# Changes to a Minibinder Against Ribosomal Protein bS16

The target is the bacterial small ribosomal subunit protein bS16.

Target sequence: MVKIRLKRVGRRHIPLYRIVVTDSRRARDGKYLEAIGYYNPKTKHLTLNKERVGYWMSKGAQPTDTTKRLIARHTKQTEPQTAQEDLGSARTESEILGG

Starting binder: EHYEPMSDEQRDDISRIMIRLAMRHLRRLRRLGLGDRFDDYFDRINERLIRRVRKDYPNVSRDDLDDTSMIAFNLAVYRVRQ

Structure prediction before any mutation:
Amino acid sequence: MVKIRLKRVGRRHIPLYRIVVTDSRRARDGKYLEAIGYYNPKTKHLTLNKERVGYWMSKGAQPTDTTKRLIARHTKQTEPQTAQEDLGSARTESEILGG
Amino acid sequence: EHYEPMSDEQRDDISRIMIRLAMRHLRRLRRLGLGDRFDDYFDRINERLIRRVRKDYPNVSRDDLDDTSMIAFNLAVYRVRQ
């Protein structure tokens, strides 16, 4: 069974967790198949590789409760910035005229 | 090894239990003069959090409890150091 879960980064208390894909049959050794992001619970900074998340989800990977919520949050917050900036120009024109 | 997803109520309860217990352990370490050593006890405290919660929630997977305990530890450190 393939899972997406958190893994501690390093040994020295850094409040960063790696988001990893593991095989639960072999997770005993602390090995993982792929690192697909990281999360800082203090600052709430989240980085995910969207393509690798999509790939592993399509292969039936099961996220933990925590990583499921982080994946959902990342999808809402990381829409393509370039496309959003272009759409924002149209609304700015309307607001300027309205004063 | 049959594990079920966490409900919202279970997640909230587990998180409260783990944060409270982690803060108790960290305050004890601080009283013993070990307040700059919290990270040396990361694995030991998280294992104690997991063992305590498994008594009430035996069907929650280890991976869910691992993730929850790691978040609870960081929140507890933040609160104790204020």
């Amino acid at each position: 069974m393939v899972k997406i879960r958190l893994k501690r980064v390093g040994r020295r208390h850094i409040p960063l967790y790696r988001i990893v894909v593991t095989d639960s049959r072999r997770a005993r050794d602390g090995k993982y198949l792929e690192a697909i992001g990281y999360y800082n619970p203090k600052t709430k900074h989240l980085t995910l590789n969207k393509e690798r998340v999509g790939y592993w989800m399509s292969k039936g990977a099961q996220p933990t409760d925590t990583t499921k919520r982080l994946i959902a949050r990342h999808t809402k917050q990381t829409e393509p910035q370039t496309a959003q900036e272009d759409l924002g120009s149209a609304r700015t024109e309307s607001e300027i005229l309205g004063g | 090894e049959h594990y079920e997803p966490m409900s919202d109520e279970q997640r909230d309860d587990i998180s409260r239990i783990m944060i409270r217990l982690a803060m108790r352990h960290l305050r004890r370490l601080r009283r013993l003069g070990l307040g700059d050593r919290f990270d040396d006890y990361f694995d030991r405290i998280n294992e104690r959090l997991i063992r305590r919660v498994r008594k009430d929630y035996p069907n929650v997977s280890r991976d869910d409890l691992d993730d929850t305990s790691m978040i609870a530890f960081n929140l507890a450190v933040y609160r104790v150091r204020q």

All structures and binding effects described here were computed, not measured.

## D67R

Binder Asp67, in helix 3, lay against target Arg5, Leu6, Thr64 and Thr66, hydrogen bonding to Thr64 and the Leu6 backbone. For the D67R variant, we'd expect weaker binding than for its parent, the starting design. No reliable complex emerged. Arginine probably could not replace those hydrogen bonds, and it brought positive charge near Arg5.

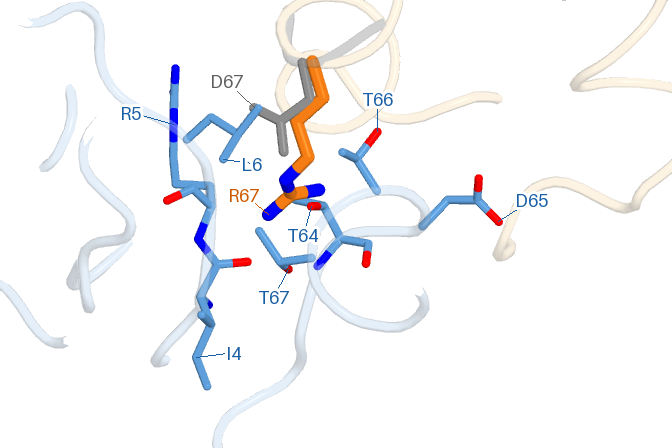
D67R near target Arg5, Leu6 and Thr64, with the old side chain gray, the new one orange and target residues blue. Only one of the repeated predictions is pictured each time, with dashes for its possible hydrogen bonds; only those that persist from model to model count as bonds in the text.

## F42Q

Binder Phe42, in helix 2, rested against target Arg8. As for F42Q, the binder ended up binding worse in the prediction. Its placement became uncertain. An aromatic face suits arginine's flat, charged end, and glutamine was likely a poor substitute.

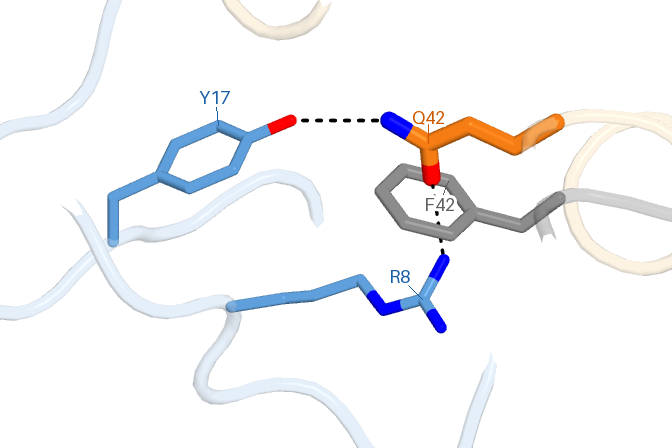
F42Q beside target Arg8 and Tyr17.

## D63E/Y78W

In binder helix 3, Asp63 formed salt bridges with target Lys3 and Arg5, while Tyr78 touched target Lys42. With D63E/Y78W, the binder was predicted to grip the target less well. The new contacts could not be trusted. Both changes kept the chemistry but added size, and either might have spoiled the fit.

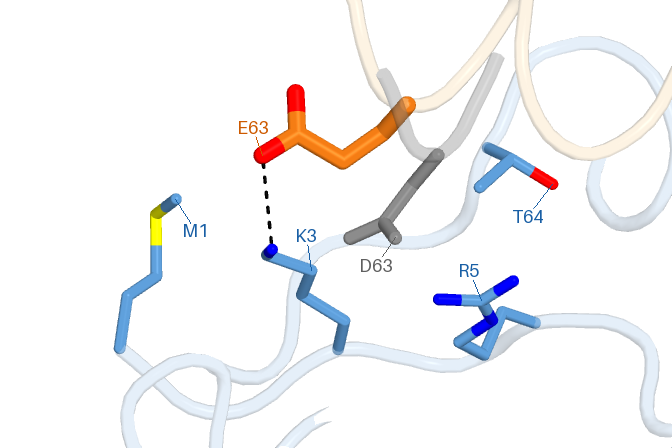
D63E near target Lys3 and Arg5.

## R11M/D39E/D63E

Binder Arg11, in helix 1, paired with target Asp65 while lying against the like-charged Arg69. Binder Asp39, in helix 2, touched target Arg12 and hydrogen bonded to His13, and Asp63 bridged target Lys3 and Arg5. For this variant, we'd expect binding below the parent's. It found no convincing position. Methionine would relieve repulsion but forfeit a salt bridge, though no single change could be blamed.

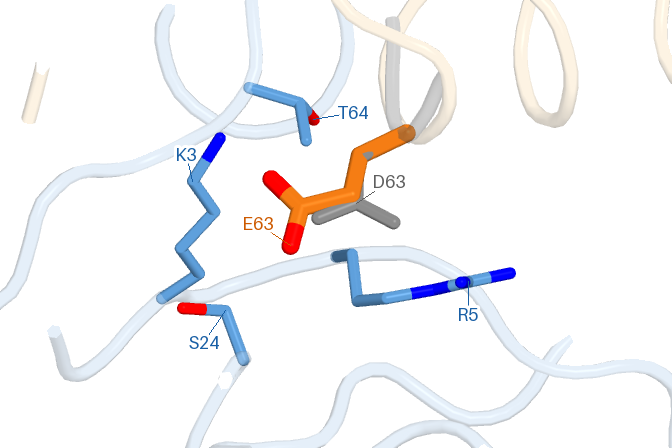
D63E near target Lys3 and Arg5, overlaid on the parent's pose.

## M70F

Binder Met70, in helix 3, nestled against target Leu6 and Tyr17, with a backbone hydrogen bond to Tyr17. As for M70F, modelled binding worsened. The docking was unresolved, perhaps because a rigid ring could not adapt to this patch as flexible methionine did.

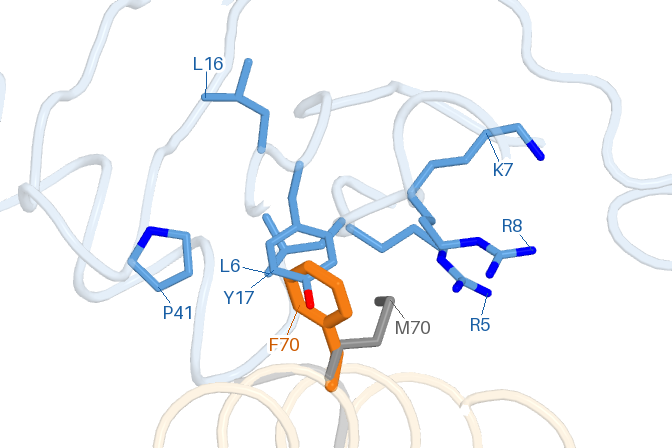
M70F near target Leu6 and Tyr17, overlaid on the parent's pose.

## D43Y/D63S/D67N

Binder Asp43, in helix 2, only grazed target Arg8, whereas Asp63 and Asp67 both met target Arg5. With D43Y/D63S/D67N, the predicted grip weakened. No dependable arrangement appeared. Removing three negative charges from a basic neighborhood plausibly reduced attraction.

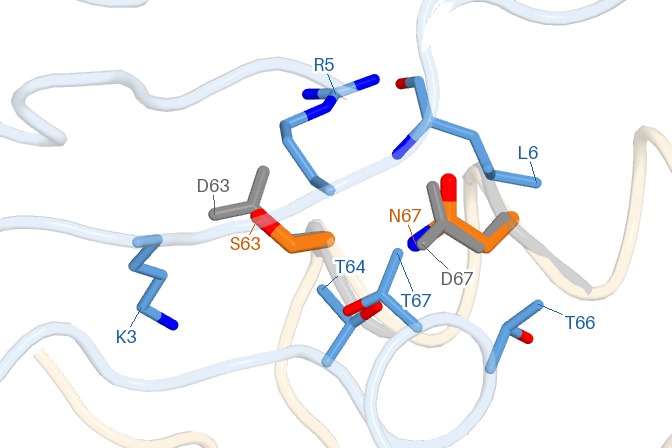
D67N and D63S near target Lys3, Arg5 and Thr64, overlaid on the parent's pose.

## D39E

Binder Asp39, which contacted target Arg12 and His13, was now lengthened on its own. For the D39E variant, we'd expect weaker binding than the parent's. Its pose was uncertain. The charge was preserved, so the extra reach may have been awkward in this particular parent.

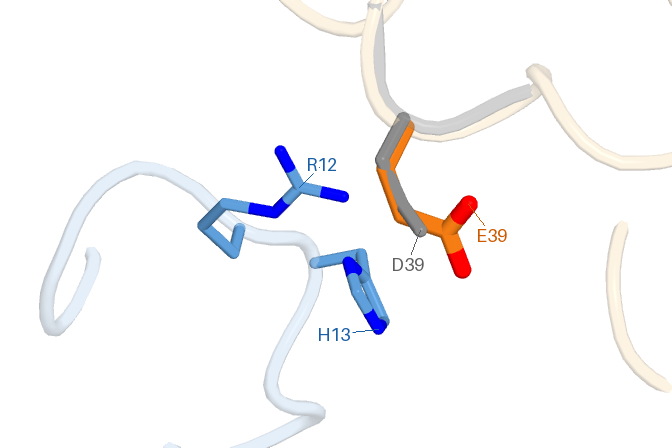
D39E beside target Arg12 and His13, overlaid on the parent's pose.

## D39H

The same aspartate, hydrogen bonded to target His13, became histidine. As for D39H, the binder ended up with poorer computed binding. It lacked a credible placement. A mostly neutral ring presumably offered nearby target Arg12 less than a carboxylate had.

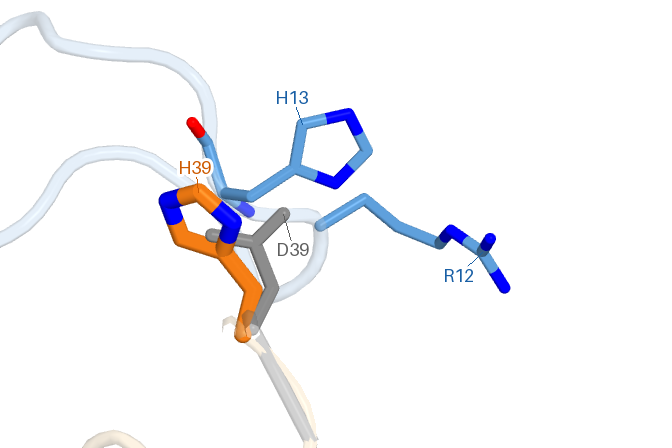
D39H beside target Arg12 and His13, overlaid on the parent's pose.

## D64L

Binder Asp64, in helix 3, hydrogen bonded to the backbone of target Asp65. With D64L, the binder was predicted to hold the target less firmly. No clear complex formed in the model. Leucine's side chain cannot accept a hydrogen bond, which likely mattered here.

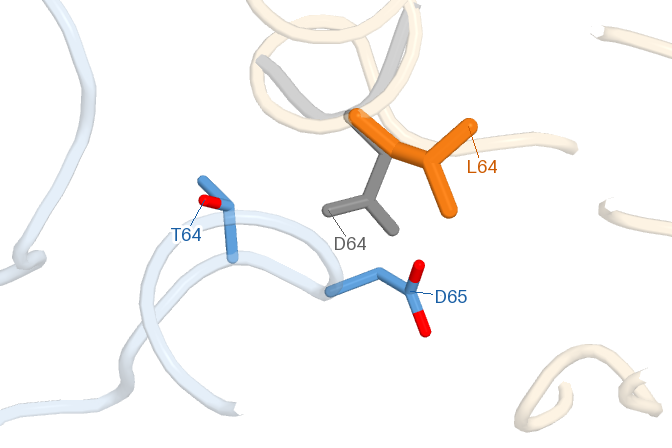
D64L beside target Thr64 and Asp65, overlaid on the parent's pose.

## D39Y/D67Q

Binder Asp39 hydrogen bonded to target His13, and Asp67 to target Leu6 and Thr64. For this variant, we'd expect binding to fall short of the parent's. Its contacts were indeterminate. Both replacements were larger and neutral, so crowding or lost charge could have been responsible.

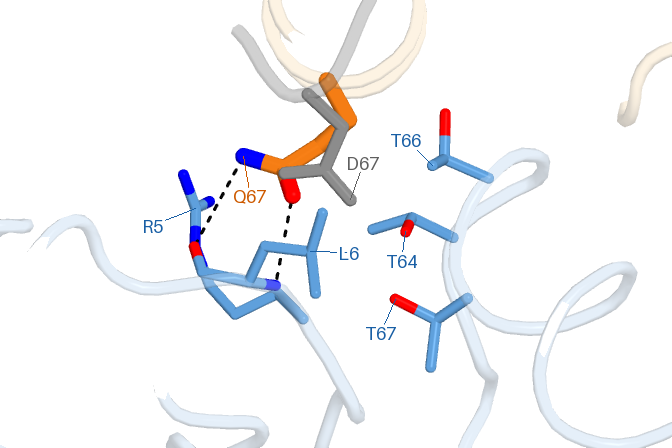
D67Q among target Arg5, Leu6, Thr64 and Thr66.

## F42N/D43Q

Binder Phe42 leaned on target Arg8, which Asp43 just brushed. As for F42N/D43Q, predicted binding declined. The binder had no well-defined seat. As with F42Q, losing the ring was a plausible cause, although the lost charge at 43 could have contributed.

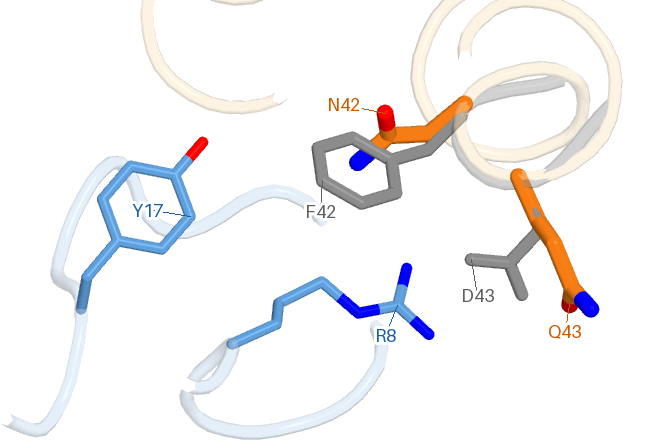
F42N and D43Q near target Arg8 and Tyr17, overlaid on the parent's pose.

## D39Y/D43W/D67S

Binder Asp39 sat by target Arg12, Asp43 near Arg8, and Asp67 against Arg5. With D39Y/D43W/D67S, the modelled grip was worse. The interface could not be pinned down. Again three acids had left an arginine-rich surface, and serine may have been too short for Asp67's hydrogen bonds.

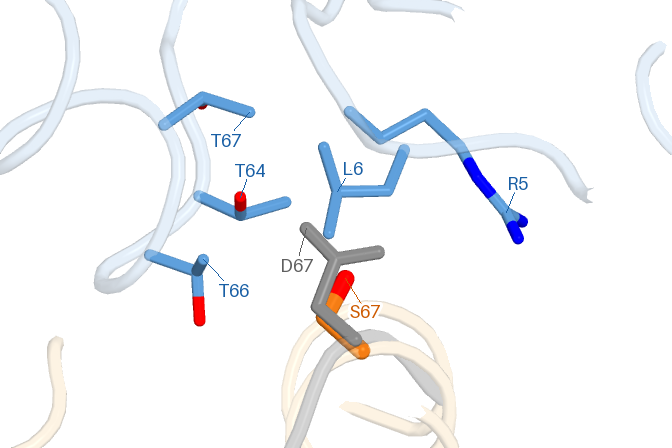
D67S near target Arg5, Leu6 and Thr64, overlaid on the parent's pose.

## D39N/D63E/M70Q

Binder Asp39 met target Arg12 and His13, Asp63 met Lys3 and Arg5, and Met70 covered Leu6 and Tyr17. For this variant, we'd expect weaker binding than the parent's. Its orientation remained doubtful. Lost charge, altered reach and added polarity at a hydrophobic patch were all possible causes.

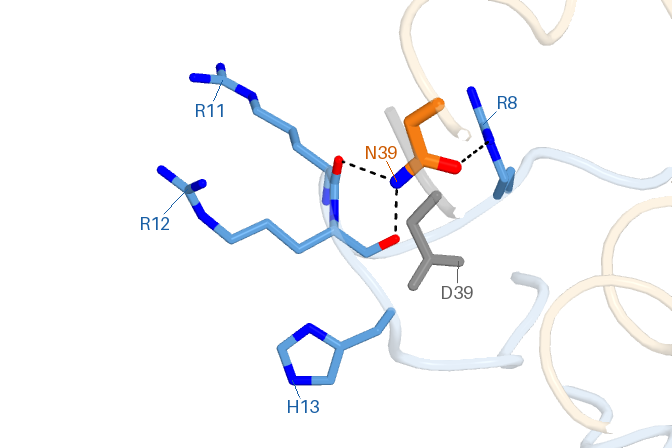
D39N near target Arg8, Arg12 and His13.

## N74D

Binder Asn74, in helix 3, hydrogen bonded to target Tyr17 and touched Pro41. As for N74D, the binder ended up binding far better in the prediction, and it became the parent. Asp74 kept the Tyr17 hydrogen bond, touched target Pro15 instead of Pro41, and formed a salt bridge with target Arg8. Binder Ile71 also reached target Ile96. Adding charge with almost no change in shape probably explained the gain.

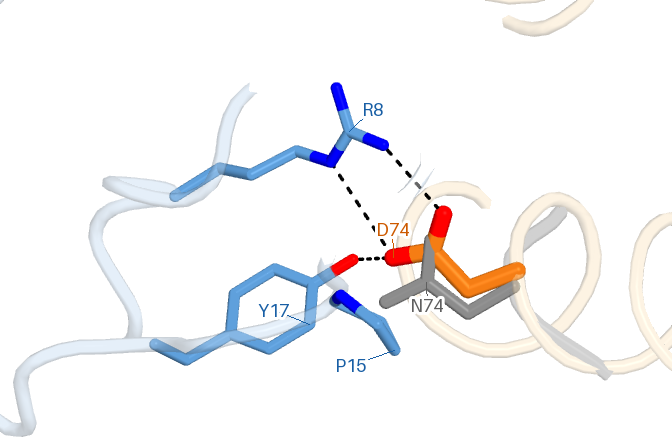
N74D among target Arg8, Pro15 and Tyr17, with the old binder overlaid on the new pose.

## R11E/D64T/R79N

In this parent, binder Arg11 paired with target Asp65 near Arg69, Asp64 hydrogen bonded to the Asp65 backbone, and Arg79, in helix 3, paired with target Glu95. With R11E/D64T/R79N, the predicted grip was far worse, so N74D remained the parent. No trustworthy pose survived. Together the changes removed two salt bridges and put an acid near Asp65, which likely outweighed any attraction to Arg69.

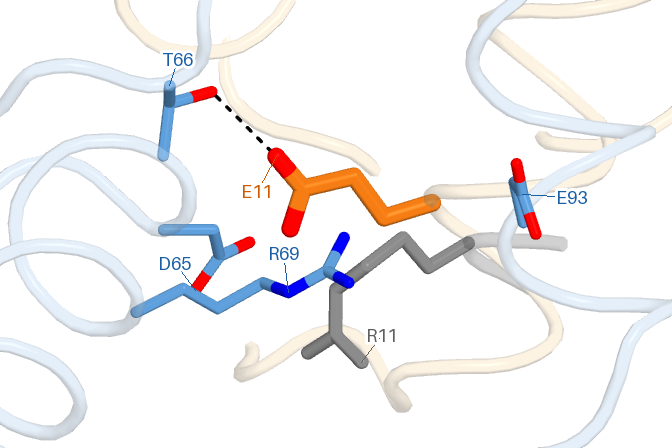
R11E near target Asp65, Thr66 and Arg69.

## N46H/T68I/Y78M

Binder Asn46, in helix 2, had no lasting target contact. In helix 3, Thr68 skimmed target Thr66 and Tyr78 lay against target Lys42. For this variant, we'd expect stronger binding than the parent's, and all three changes were carried forward.

Met78 touched target Pro15 as well as Lys42, while His46 and Ile68 stayed as uninvolved as their predecessors. Elsewhere, binder Met6 gained a backbone hydrogen bond to target Arg69, binder Arg11 gained a hydrogen bond to target Thr66, and binder Leu75 lost contact with target Ile96. Flexible methionine may have fitted the proline better, but no variant isolated its effect.

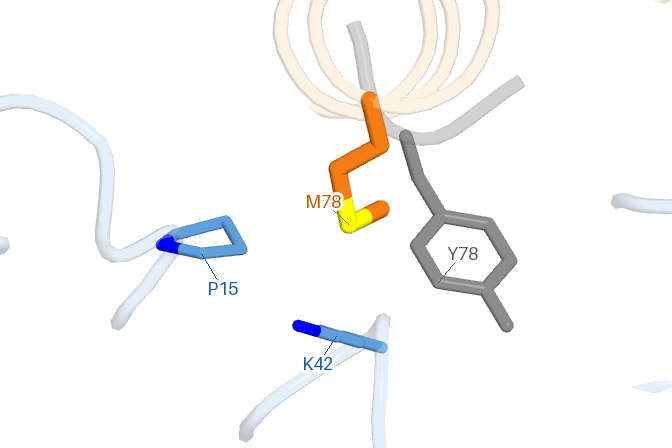
Y78M beside target Pro15 and Lys42.

## F38Y/D39E

Binder Phe38, in helix 2, made no steady contact, and Asp39 by now formed a salt bridge with target Arg8. As for F38Y/D39E, computed binding improved, and both changes were kept.

Glu39 retained that bridge, and Tyr38 stayed off the target. Binder Met70 gained contact with target Arg8, while binder Asp12 lost a hydrogen bond to target Ser94. D39E alone had fared worse in the starting design, so the new partner at Arg8 may have suited glutamate, or Tyr38 may have helped indirectly. The contacts did not settle this.

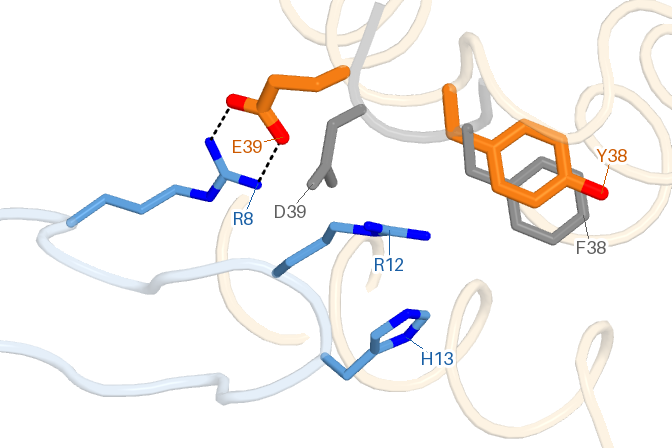
D39E and F38Y with target Arg8, Arg12 and His13.

## What the target wants

The best design carried F38Y/D39E/N46H/T68I/N74D/Y78M. It had a confidently modelled interface and was predicted to bind far better than the starting design.

Final binder: EHYEPMSDEQRDDISRIMIRLAMRHLRRLRRLGLGDRYEDYFDRIHERLIRRVRKDYPNVSRDDLDDISMIAFDLAVMRVRQ

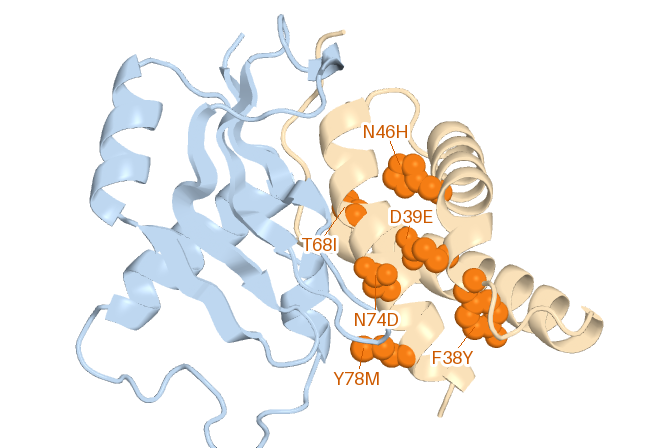
The final complex, with the target pale blue, the binder pale orange and changed side chains as orange spheres.

The predictions favored acids facing the target's basic strands. Binder Asp74, the clearest single gain, joined Glu39 and aromatic Phe42 around target Arg8. Binder Asp63 and Asp66 paired with target Arg5, and Asp63 also with Lys3. Short aspartates at binder positions 64 and 67 supplied hydrogen bonds to the target backbone.

Nonpolar contact came from binder Met70 and Ile71 on target Leu6 and Tyr17, and from Met78 on target Pro15 and Lys42. In helix 1, binder Arg11 and Asp8 complemented target Asp65 and Arg69, respectively.

The predictions disfavored arginine at binder position 67, leucine at 64, phenylalanine at 70 and polar amides at 42. Stripping away interface acids also fared poorly, as did every combination that replaced Asp63 or Arg11. Even a conservative change such as D39E needed judging in the context of its parent.